Interviewer: A phenylalanine stands out in this site, the only helical residue among strands and loops. What does it belong to?

Designer: A head-tail adaptor protein from Macrococcus, possibly just one domain of it. Our binder is a nanobody. Every structure and binding effect here is a computer prediction, not a measurement.

Interviewer: Here are the sequences, numbered straight along each chain rather than by an antibody scheme.

Target: MKLPRIEVFNDGYFEYGTMKTLRSASKKAIGKEFQSEITPVAFKYLSARDSDYQMAETMNSQLDLKIKAYYFAINNITRSGHVIKLNDRYYDIINTDVDTDRRYIYLYLQEVTANDRANIEQV

Starting nanobody: QVQLVESGGGLVQAGGSLRLSCTASGYTFSELEMAWYRQAPGKERELVAAISTDGIAVYADSVKGRFTISRDNTKNTVSLQMDSLKPEDTAVYYCNAYLEDYETDRGTSFWGQGTQVTVSS

Backbone model:
């Protein structure tokens, strides 16, 4: 059975939302649950450049993924406490860039797991 | 320098159809991503539909199922078929060509002069 070719913005879909911390009766963090706020958005993987790694470094972050999507499919995705879900992995947004014509948005992402934030400041 | 000439705008009743056309010159057309944007009075210019160099089309949610973008690389044209038009579709429609510079991950946009589409109720 032949597979369809992957074309522009056919690398997959991402979602944007929050990780709700699940807590025990003693208020100990025991896990997280993702709650999506948008319809899934098609994206394209991009190769990172040397300047992208330098930017992430100045932000004390590790650039794990760079992606491109159409801007009209998402807006206002820089809200605190929000993450990207992509291929069953979760990412913090290091930075975004919207081109002048509001055609594309570029997302610079650092991977986190569902449990990496179990002891964040809210505990 | 990419040059774009639009045609096909006009006045149409709600529920009607129009077909916009845009002819590109001054660059290898098959290497351009083509798009239609629109701008209503008092609003920001918005992307309506885009078509990749490989012919893959994407649409804004507000026009999905009603508008169809297509390209003909032998005639250096991109078209927008607009069906089931609504008064909310009233705007100046702009042809756009985008040439990506892989060294910077960014590109350059080229614009037509725009063509008015007016949908009366």
């Amino acid at each position: 059975m032949k597979l369809p070719r992957i074309e522009v913005f056919n690398d997959g879909y991402f979602e944007y939302g929050t990780m709700k911390t699940l807590r025990s009766a003693s208020k100990k963090a025991i896990g997280k649950e993702f709650q999506s706020e948008i319809t899934p958005v098609a994206f394209k993987y991009l190769s990172a450049r040397d300047s992208d790694y330098q930017m992430a470094e100045t932000m004390n972050s590790q650039l794990d993924l760079k992606i491109k999507a159409y801007y009209f499919a998402i807006n206002n995705i820089t809200r605190s406490g929000h993450v990207i879900k992509l291929n069953d992995r979760y990412y913090d947004i290091i930075n975004t860039d919207v081109d002048t014509d509001r055609r594309y948005i570029y997302l610079y992402l650092q991977e986190v797991t569902a449990n990496d934030r179990a002891n964040i400041e809210q505990v | 320098q990419v040059q774009l000439v639009e045609s096909g705008g006009g006045l149409v009743q709600a529920g009607g159809s129009l077909r916009l056309s845009c002819t590109a010159s001054g660059y290898t057309f098959s290497e351009l991503e083509m798009a239609w944007y629109r701008q209503a009075p008092g609003k920001e210019r918005e992307l309506v539909a885009a078509i990749s160099t490989d012919g893959i089309a994407v649409y804004a949610d507000s026009v999905k199922g009603r508008f169809t973008i297509s390209r003909d690389n032998t005639k250096n044209t991109v078209s927008l078929q607009m069906d089931s038009l609504k008064p909310e579709d009233t705007a100046v429609y702009y042809c756009n060509a985008y040439l990506e510079d892989y060294e910077t991950d960014r590109g350059t946009s080229f614009w037509g002069q725009g063509t008015q589409v007016t949908v009366s109720s």

The best design so far serves as the template. What happens with S30G, E33D and S109E?

Designer: In CDR1, S30 has no lasting contact, while E33 forms a salt bridge with target R103 and a hydrogen bond to target Y104. S109, in CDR3, hydrogen-bonds to target D101. Predicted binding is weaker, and the mutant has no reliable pose. A glutamate beside target D101 could be repelled, though the three effects can't be separated.

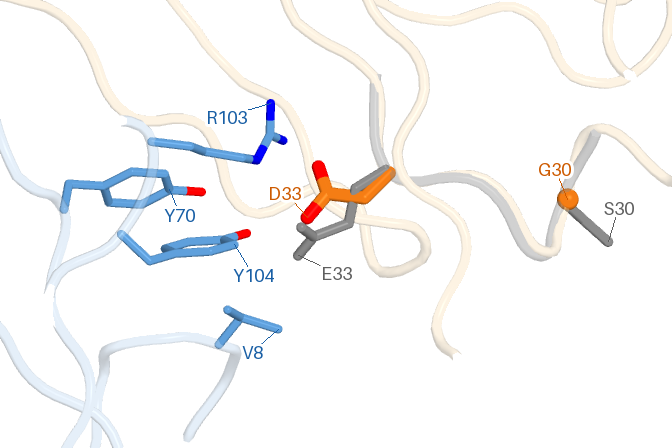
E33D and S30G laid onto the template's pose near target R103 and Y104, with old side chains gray, new ones orange and target residues blue. Throughout, dashed lines are the polar contacts of just the one model drawn; the description keeps to bonds found in a majority of the models.

Interviewer: And E33D with E100G and D105G?

Designer: E33 pairs with target R103. In CDR3, E100 pairs with target K68 and D105 with target K66, and D105 also makes a backbone hydrogen bond with target Y106. This combination is expected to reduce affinity sharply. No convincing placement emerges. The glycines remove acids that face lysines and probably loosen the loop.

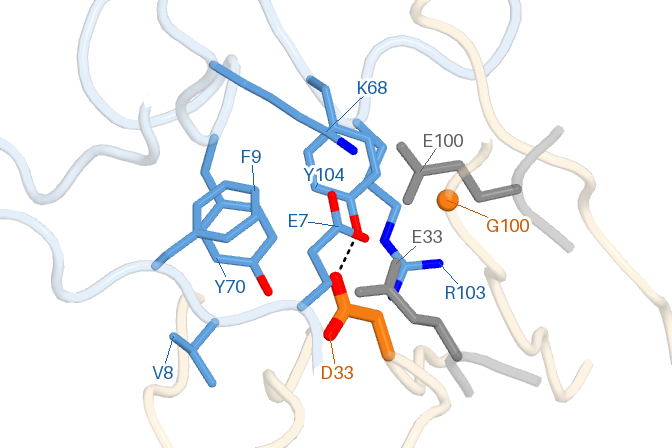
E33D and E100G with target K68, Y70, R103 and Y104.

Interviewer: What about E100D, T104L and D105N?

Designer: E100 and D105 hold those lysine salt bridges, and binder T104 just grazes target R49. The mutant is less likely to bind, by the model, and its pose is uncertain. Shortening one acid and neutralizing the other may matter, however conservative each looks.

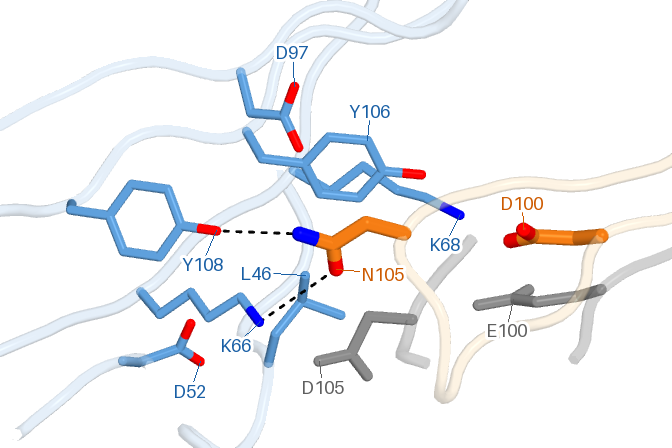
D105N and E100D with target K66, K68 and Y106.

Interviewer: How do D54R and R106F fare?

Designer: D54, in CDR2, has no stable partner. Binder R106, in CDR3, lies near the like charge of target K66, but it pairs with target D97, rests against target Y106 and hydrogen-bonds to target Y108. Predicted binding weakens, with no dependable pose. Phenylalanine could cover a ring but cannot supply those polar bonds.

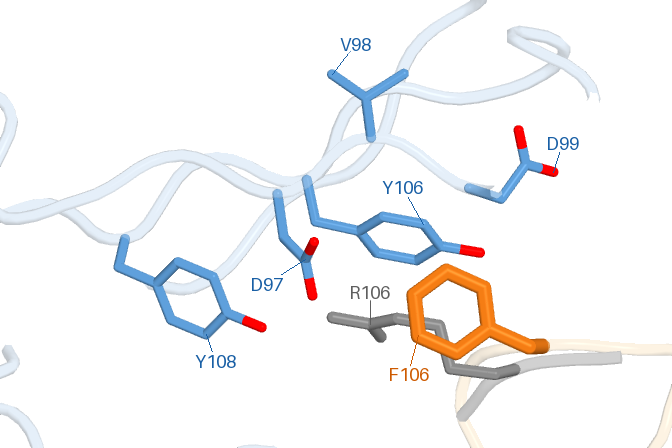
R106F with target D97, Y106 and Y108.

Interviewer: Take A50F, Y98E and R106M.

Designer: A50, in CDR2, sits against target Y70. Y98, in CDR3, lies on target R103 and Y104, and R106 pairs with target D97. By the model, binding becomes far less likely. The pose is unresolved, but I suspect crowding at binder position 50, the lost ring or the lost salt bridge.

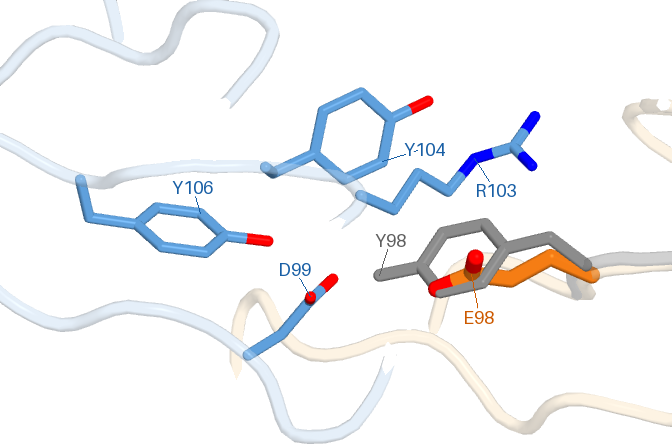
Y98E laid onto the template's pose near target R103 and Y104.

Interviewer: What do E33I, S52H and Y59M do?

Designer: E33 bonds to target R103 and Y104. In CDR2, S52 touches target V8 and Y59 skims F72, the target's helical phenylalanine. Together they are expected to enhance affinity, so this becomes the template. I33 only brushes target E7, R103 and Y104, and M59 still skims F72. H52 lies against target E7 and Y70 and hydrogen-bonds to that tyrosine. Binder D105 loses its bridge to target K66 and gains a backbone hydrogen bond with target K68. Histidine's longer reach may help, and the salt bridge from E33 appears dispensable in this setting.

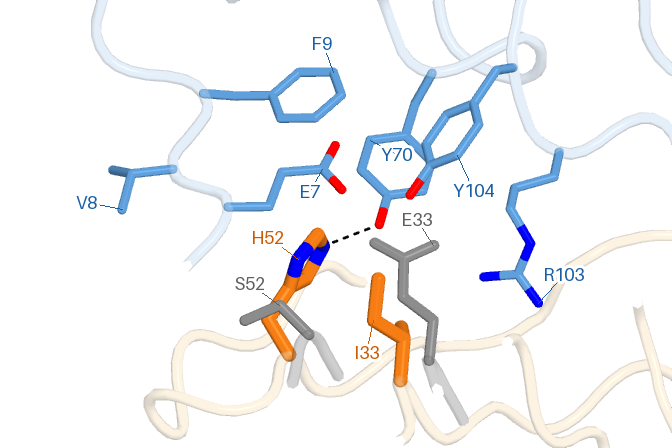
E33I and S52H with target E7, V8, Y70 and R103.

Interviewer: From there, what of I33Y, T53L and Y98E?

Designer: I33 lightly touches target E7, R103 and Y104, T53 in CDR2 grazes target I6, and Y98 covers target R103 and Y104. Predicted binding is much weaker, and the model cannot place the mutant with confidence. Glutamate might seem a natural partner for arginine, but it lacks tyrosine's broad face. The two bulkier substitutions could also contribute.

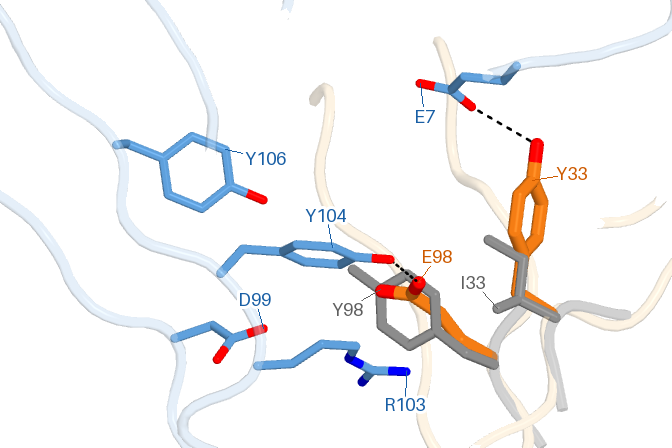
Y98E and I33Y with target E7, R103 and Y104.

Interviewer: And H52S with T108P?

Designer: H52 contacts target E7 and Y70, while binder T108, in CDR3, has no regular partner. The pair is expected to reduce affinity. S52 keeps target E7 but loses both the packing and the hydrogen bond with Y70, a plausible cause. P108 makes no lasting contact, though it could alter the loop.

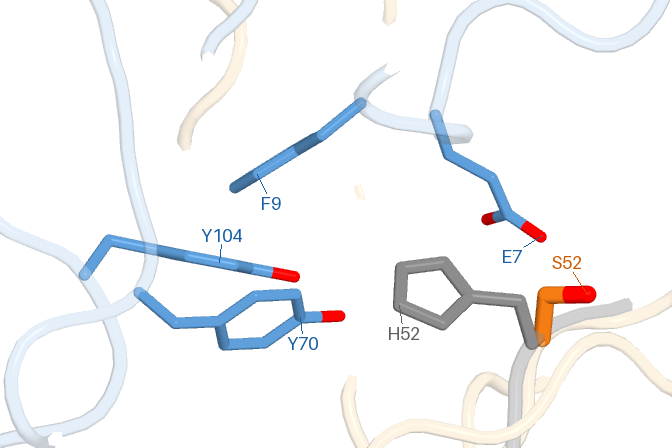
H52S with target E7 and Y70.

Interviewer: What happens with E31I and Y102E?

Designer: E31, in CDR1, leans on target P4, and binder Y102, in CDR3, has no consistent contact. This mutant is more likely to bind, by the model, and takes over as the template. Neither new residue holds on to the target, although H52 now also touches target V8. The contacts don't really explain the gain.

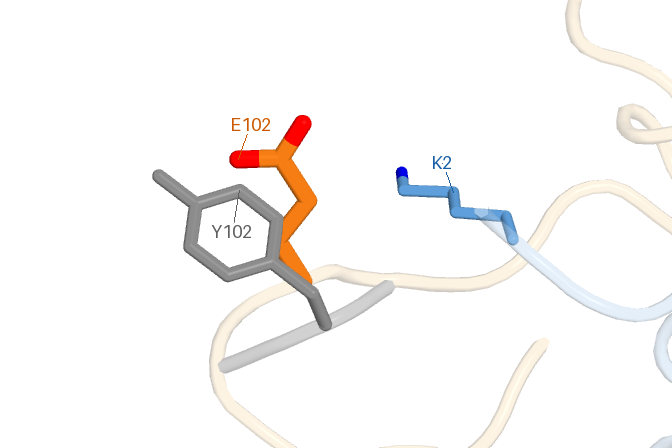
Y102E with target K2.

Interviewer: How about Y98K, T104P and D105S?

Designer: Y98 covers target R103 and Y104, and binder T104 brushes target R49. In this template D105 pairs with target K44, touches target L46 and makes backbone hydrogen bonds with target K68 and Y106. Expected affinity drops steeply, with no trustworthy pose. Lysine would bring a positive charge to target R103, serine cannot form a salt bridge, and proline may distort the backbone.

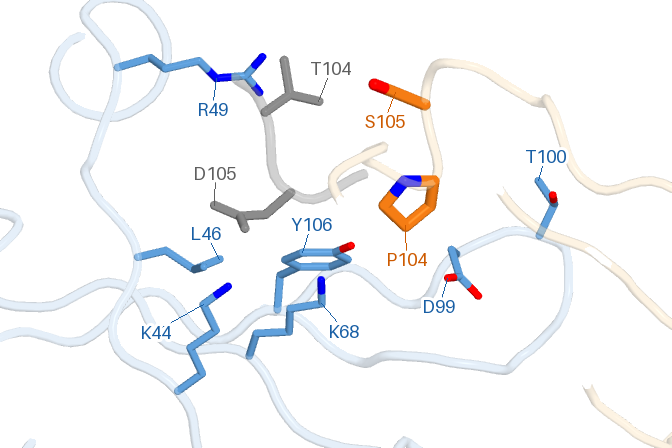
D105S and T104P laid onto the template's pose near target K44, L46, R49 and K68.

Interviewer: And N96L, D105E and S109K?

Designer: All are in CDR3. N96 hydrogen-bonds to target R103, D105 pairs with target K44, and S109 hydrogen-bonds to target D101. The model makes this mutant much less likely to bind and finds no firm pose. Leucine's side chain cannot hydrogen-bond, and the longer glutamate and lysine may overshoot their partners despite suitable charges.

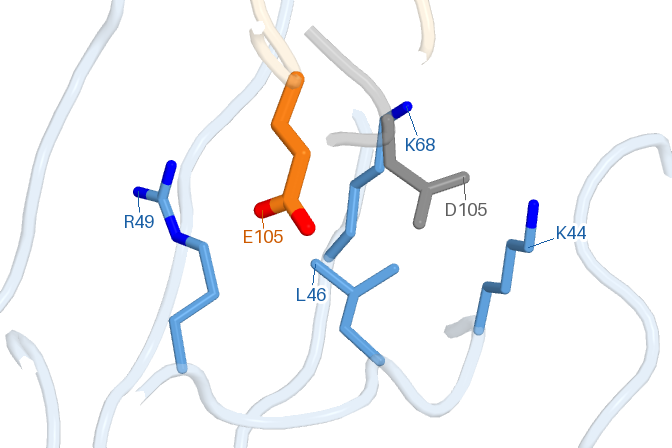
D105E laid onto the template's pose near target K44, L46 and K68.

Interviewer: What comes of I33L and H52R?

Designer: I33 grazes target R103 and Y104, while H52 touches target V8 and hydrogen-bonds to target Y70. Predicted binding is far weaker. Without a credible pose I can only infer that a long, flexible arginine fits worse than a compact ring, or that leucine's different branching matters.

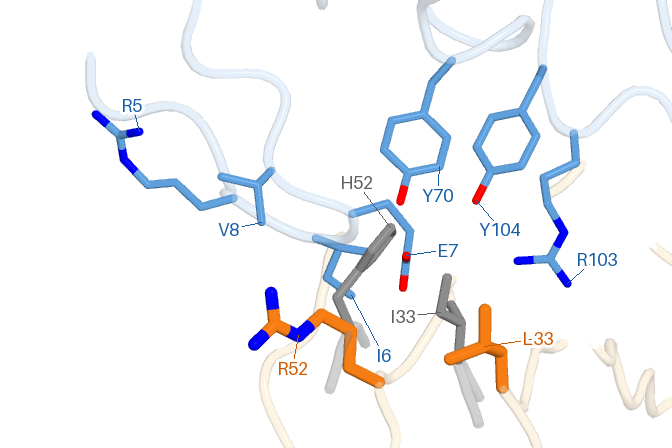
H52R and I33L with target V8, Y70, R103 and Y104.

Interviewer: Consider N96R, Y98M and S109D.

Designer: N96 and Y98 both engage target R103, and S109 bonds to target D101. A large reduction in affinity is expected, and the placement is uncertain. In the template's pose, arginine would face arginine and aspartate would face aspartate, so repulsion seems likely. Methionine also gives up the ring.

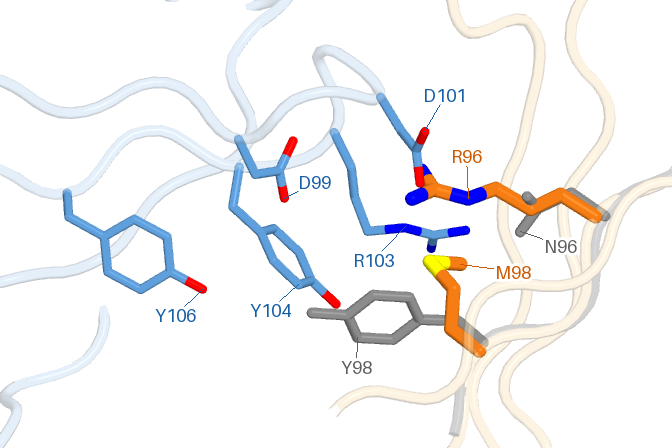
Y98M and N96R laid onto the template's pose near target D101, R103 and Y104.

Interviewer: H52S and M59Y restore two starting residues. With what result?

Designer: H52 engages target V8 and Y70, and M59 just reaches target F72. Binding is predicted to be much weaker. S52 only skims target E7, and Y59 touches F72 as lightly as methionine does. Binder I33 settles against target E7, but A50 loses target Y70. Both mutants with H52S lose the hydrogen bond to Y70, which points to the histidine, although neither isolates it.

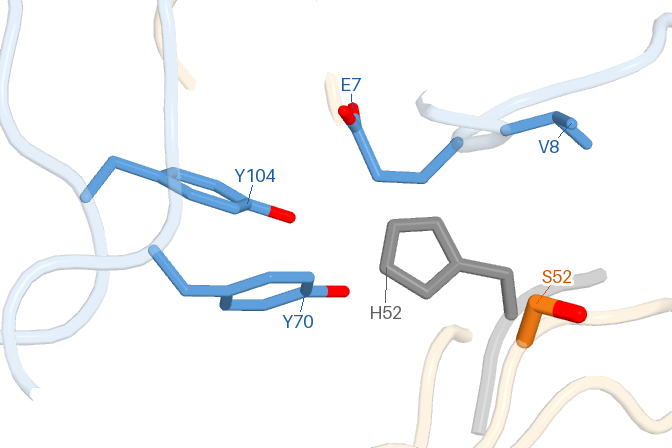
H52S with target E7, V8 and Y70.

Interviewer: What about A57L and R106H?

Designer: A57, in CDR2, brushes target V8. R106 pairs with target D97 and contacts target Y106 and Y108, though it lies near target R49. By the model, this mutant is less likely to bind. L57 still only brushes V8. H106 hydrogen-bonds to target D97 and D99 and keeps target Y106, but the salt bridge and the bond to Y108 go.

Elsewhere, binder E44 gains packing against target R102. D105 gains a bridge to target K66, but nears the like charge of target D52 and leaves target L46. Binder A50 and A60 lose target Y70 and F72. The new contacts apparently don't repay these losses.

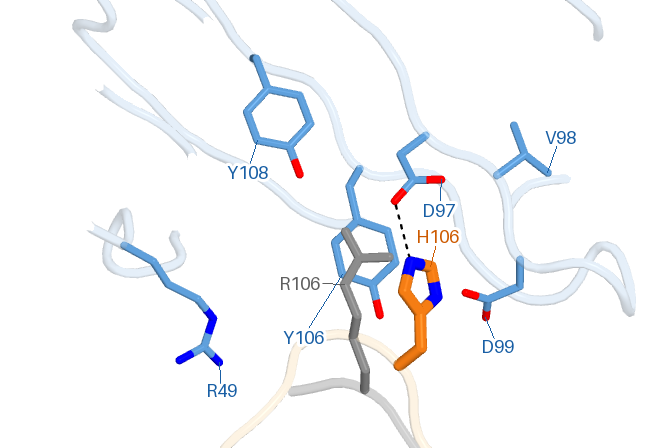
R106H with target D97, D99, Y106 and Y108.

Interviewer: And Y98P with D105R?

Designer: Y98 lies on target R103 and Y104, and D105 is held by target K44, L46, K68 and Y106. These substitutions are expected to reduce affinity greatly. The nanobody adopts a different pose, with P98 against target Y45 and L46 and making backbone hydrogen bonds with target S47. R105 pairs with target D97 and touches target Y106. Losing the ring and reversing a charge beside lysines probably undermine the original arrangement.

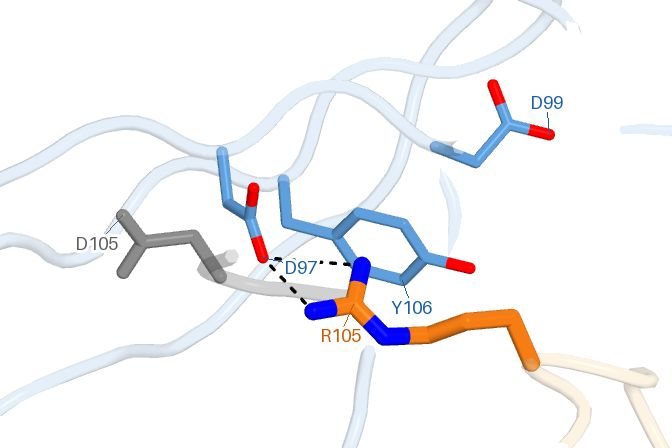
D105R with target D97, D99 and Y106, the old binder laid onto the new pose.

Interviewer: Which design comes out best overall?

Designer: The template carrying E31I, E33I, S52H, Y59M and Y102E. Its predicted binding is far stronger than the starting nanobody's, although confidence in the interface is moderate.

Final nanobody: QVQLVESGGGLVQAGGSLRLSCTASGYTFSILIMAWYRQAPGKERELVAAIHTDGIAVMADSVKGRFTISRDNTKNTVSLQMDSLKPEDTAVYYCNAYLEDEETDRGTSFWGQGTQVTVSS

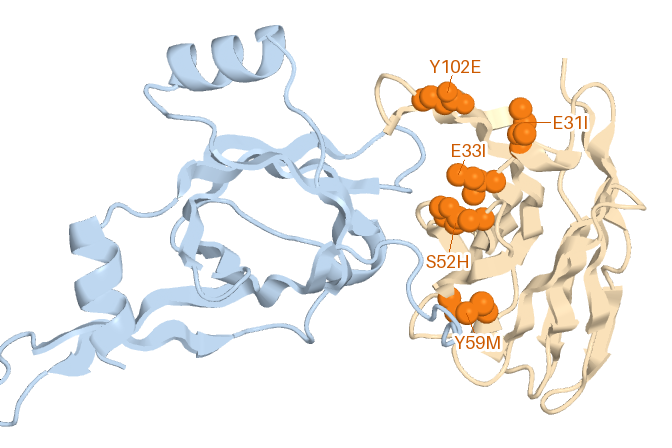
The whole final complex, with the target pale blue, the binder pale orange and side chains that differ from the start as orange spheres.

Interviewer: So what does this target want from a binder?

Designer: The predictions favor close, mostly nonpolar cover for target I6, V8, Y70 and F72, supplied by binder L47, A50, I56, V58 and A60, with histidine at 52 hydrogen-bonding to Y70. Binder position 33 can be isoleucine and need not be charged.

In CDR3 they favor the neutral, polar N96 and aromatic Y98 at target R103, and acids E100 and D105 at target K68 and K44. Binder R106 reaches target D97, Y106 and Y108. The small, polar S109 meets target D101, alongside framework Y37 and W111.

They disfavor shrinking H52 to serine, removing the ring at binder 98, replacing D105 or R106, and putting like charges against target R103 or D101. Since every mutant combines substitutions, the case for any single position remains an inference.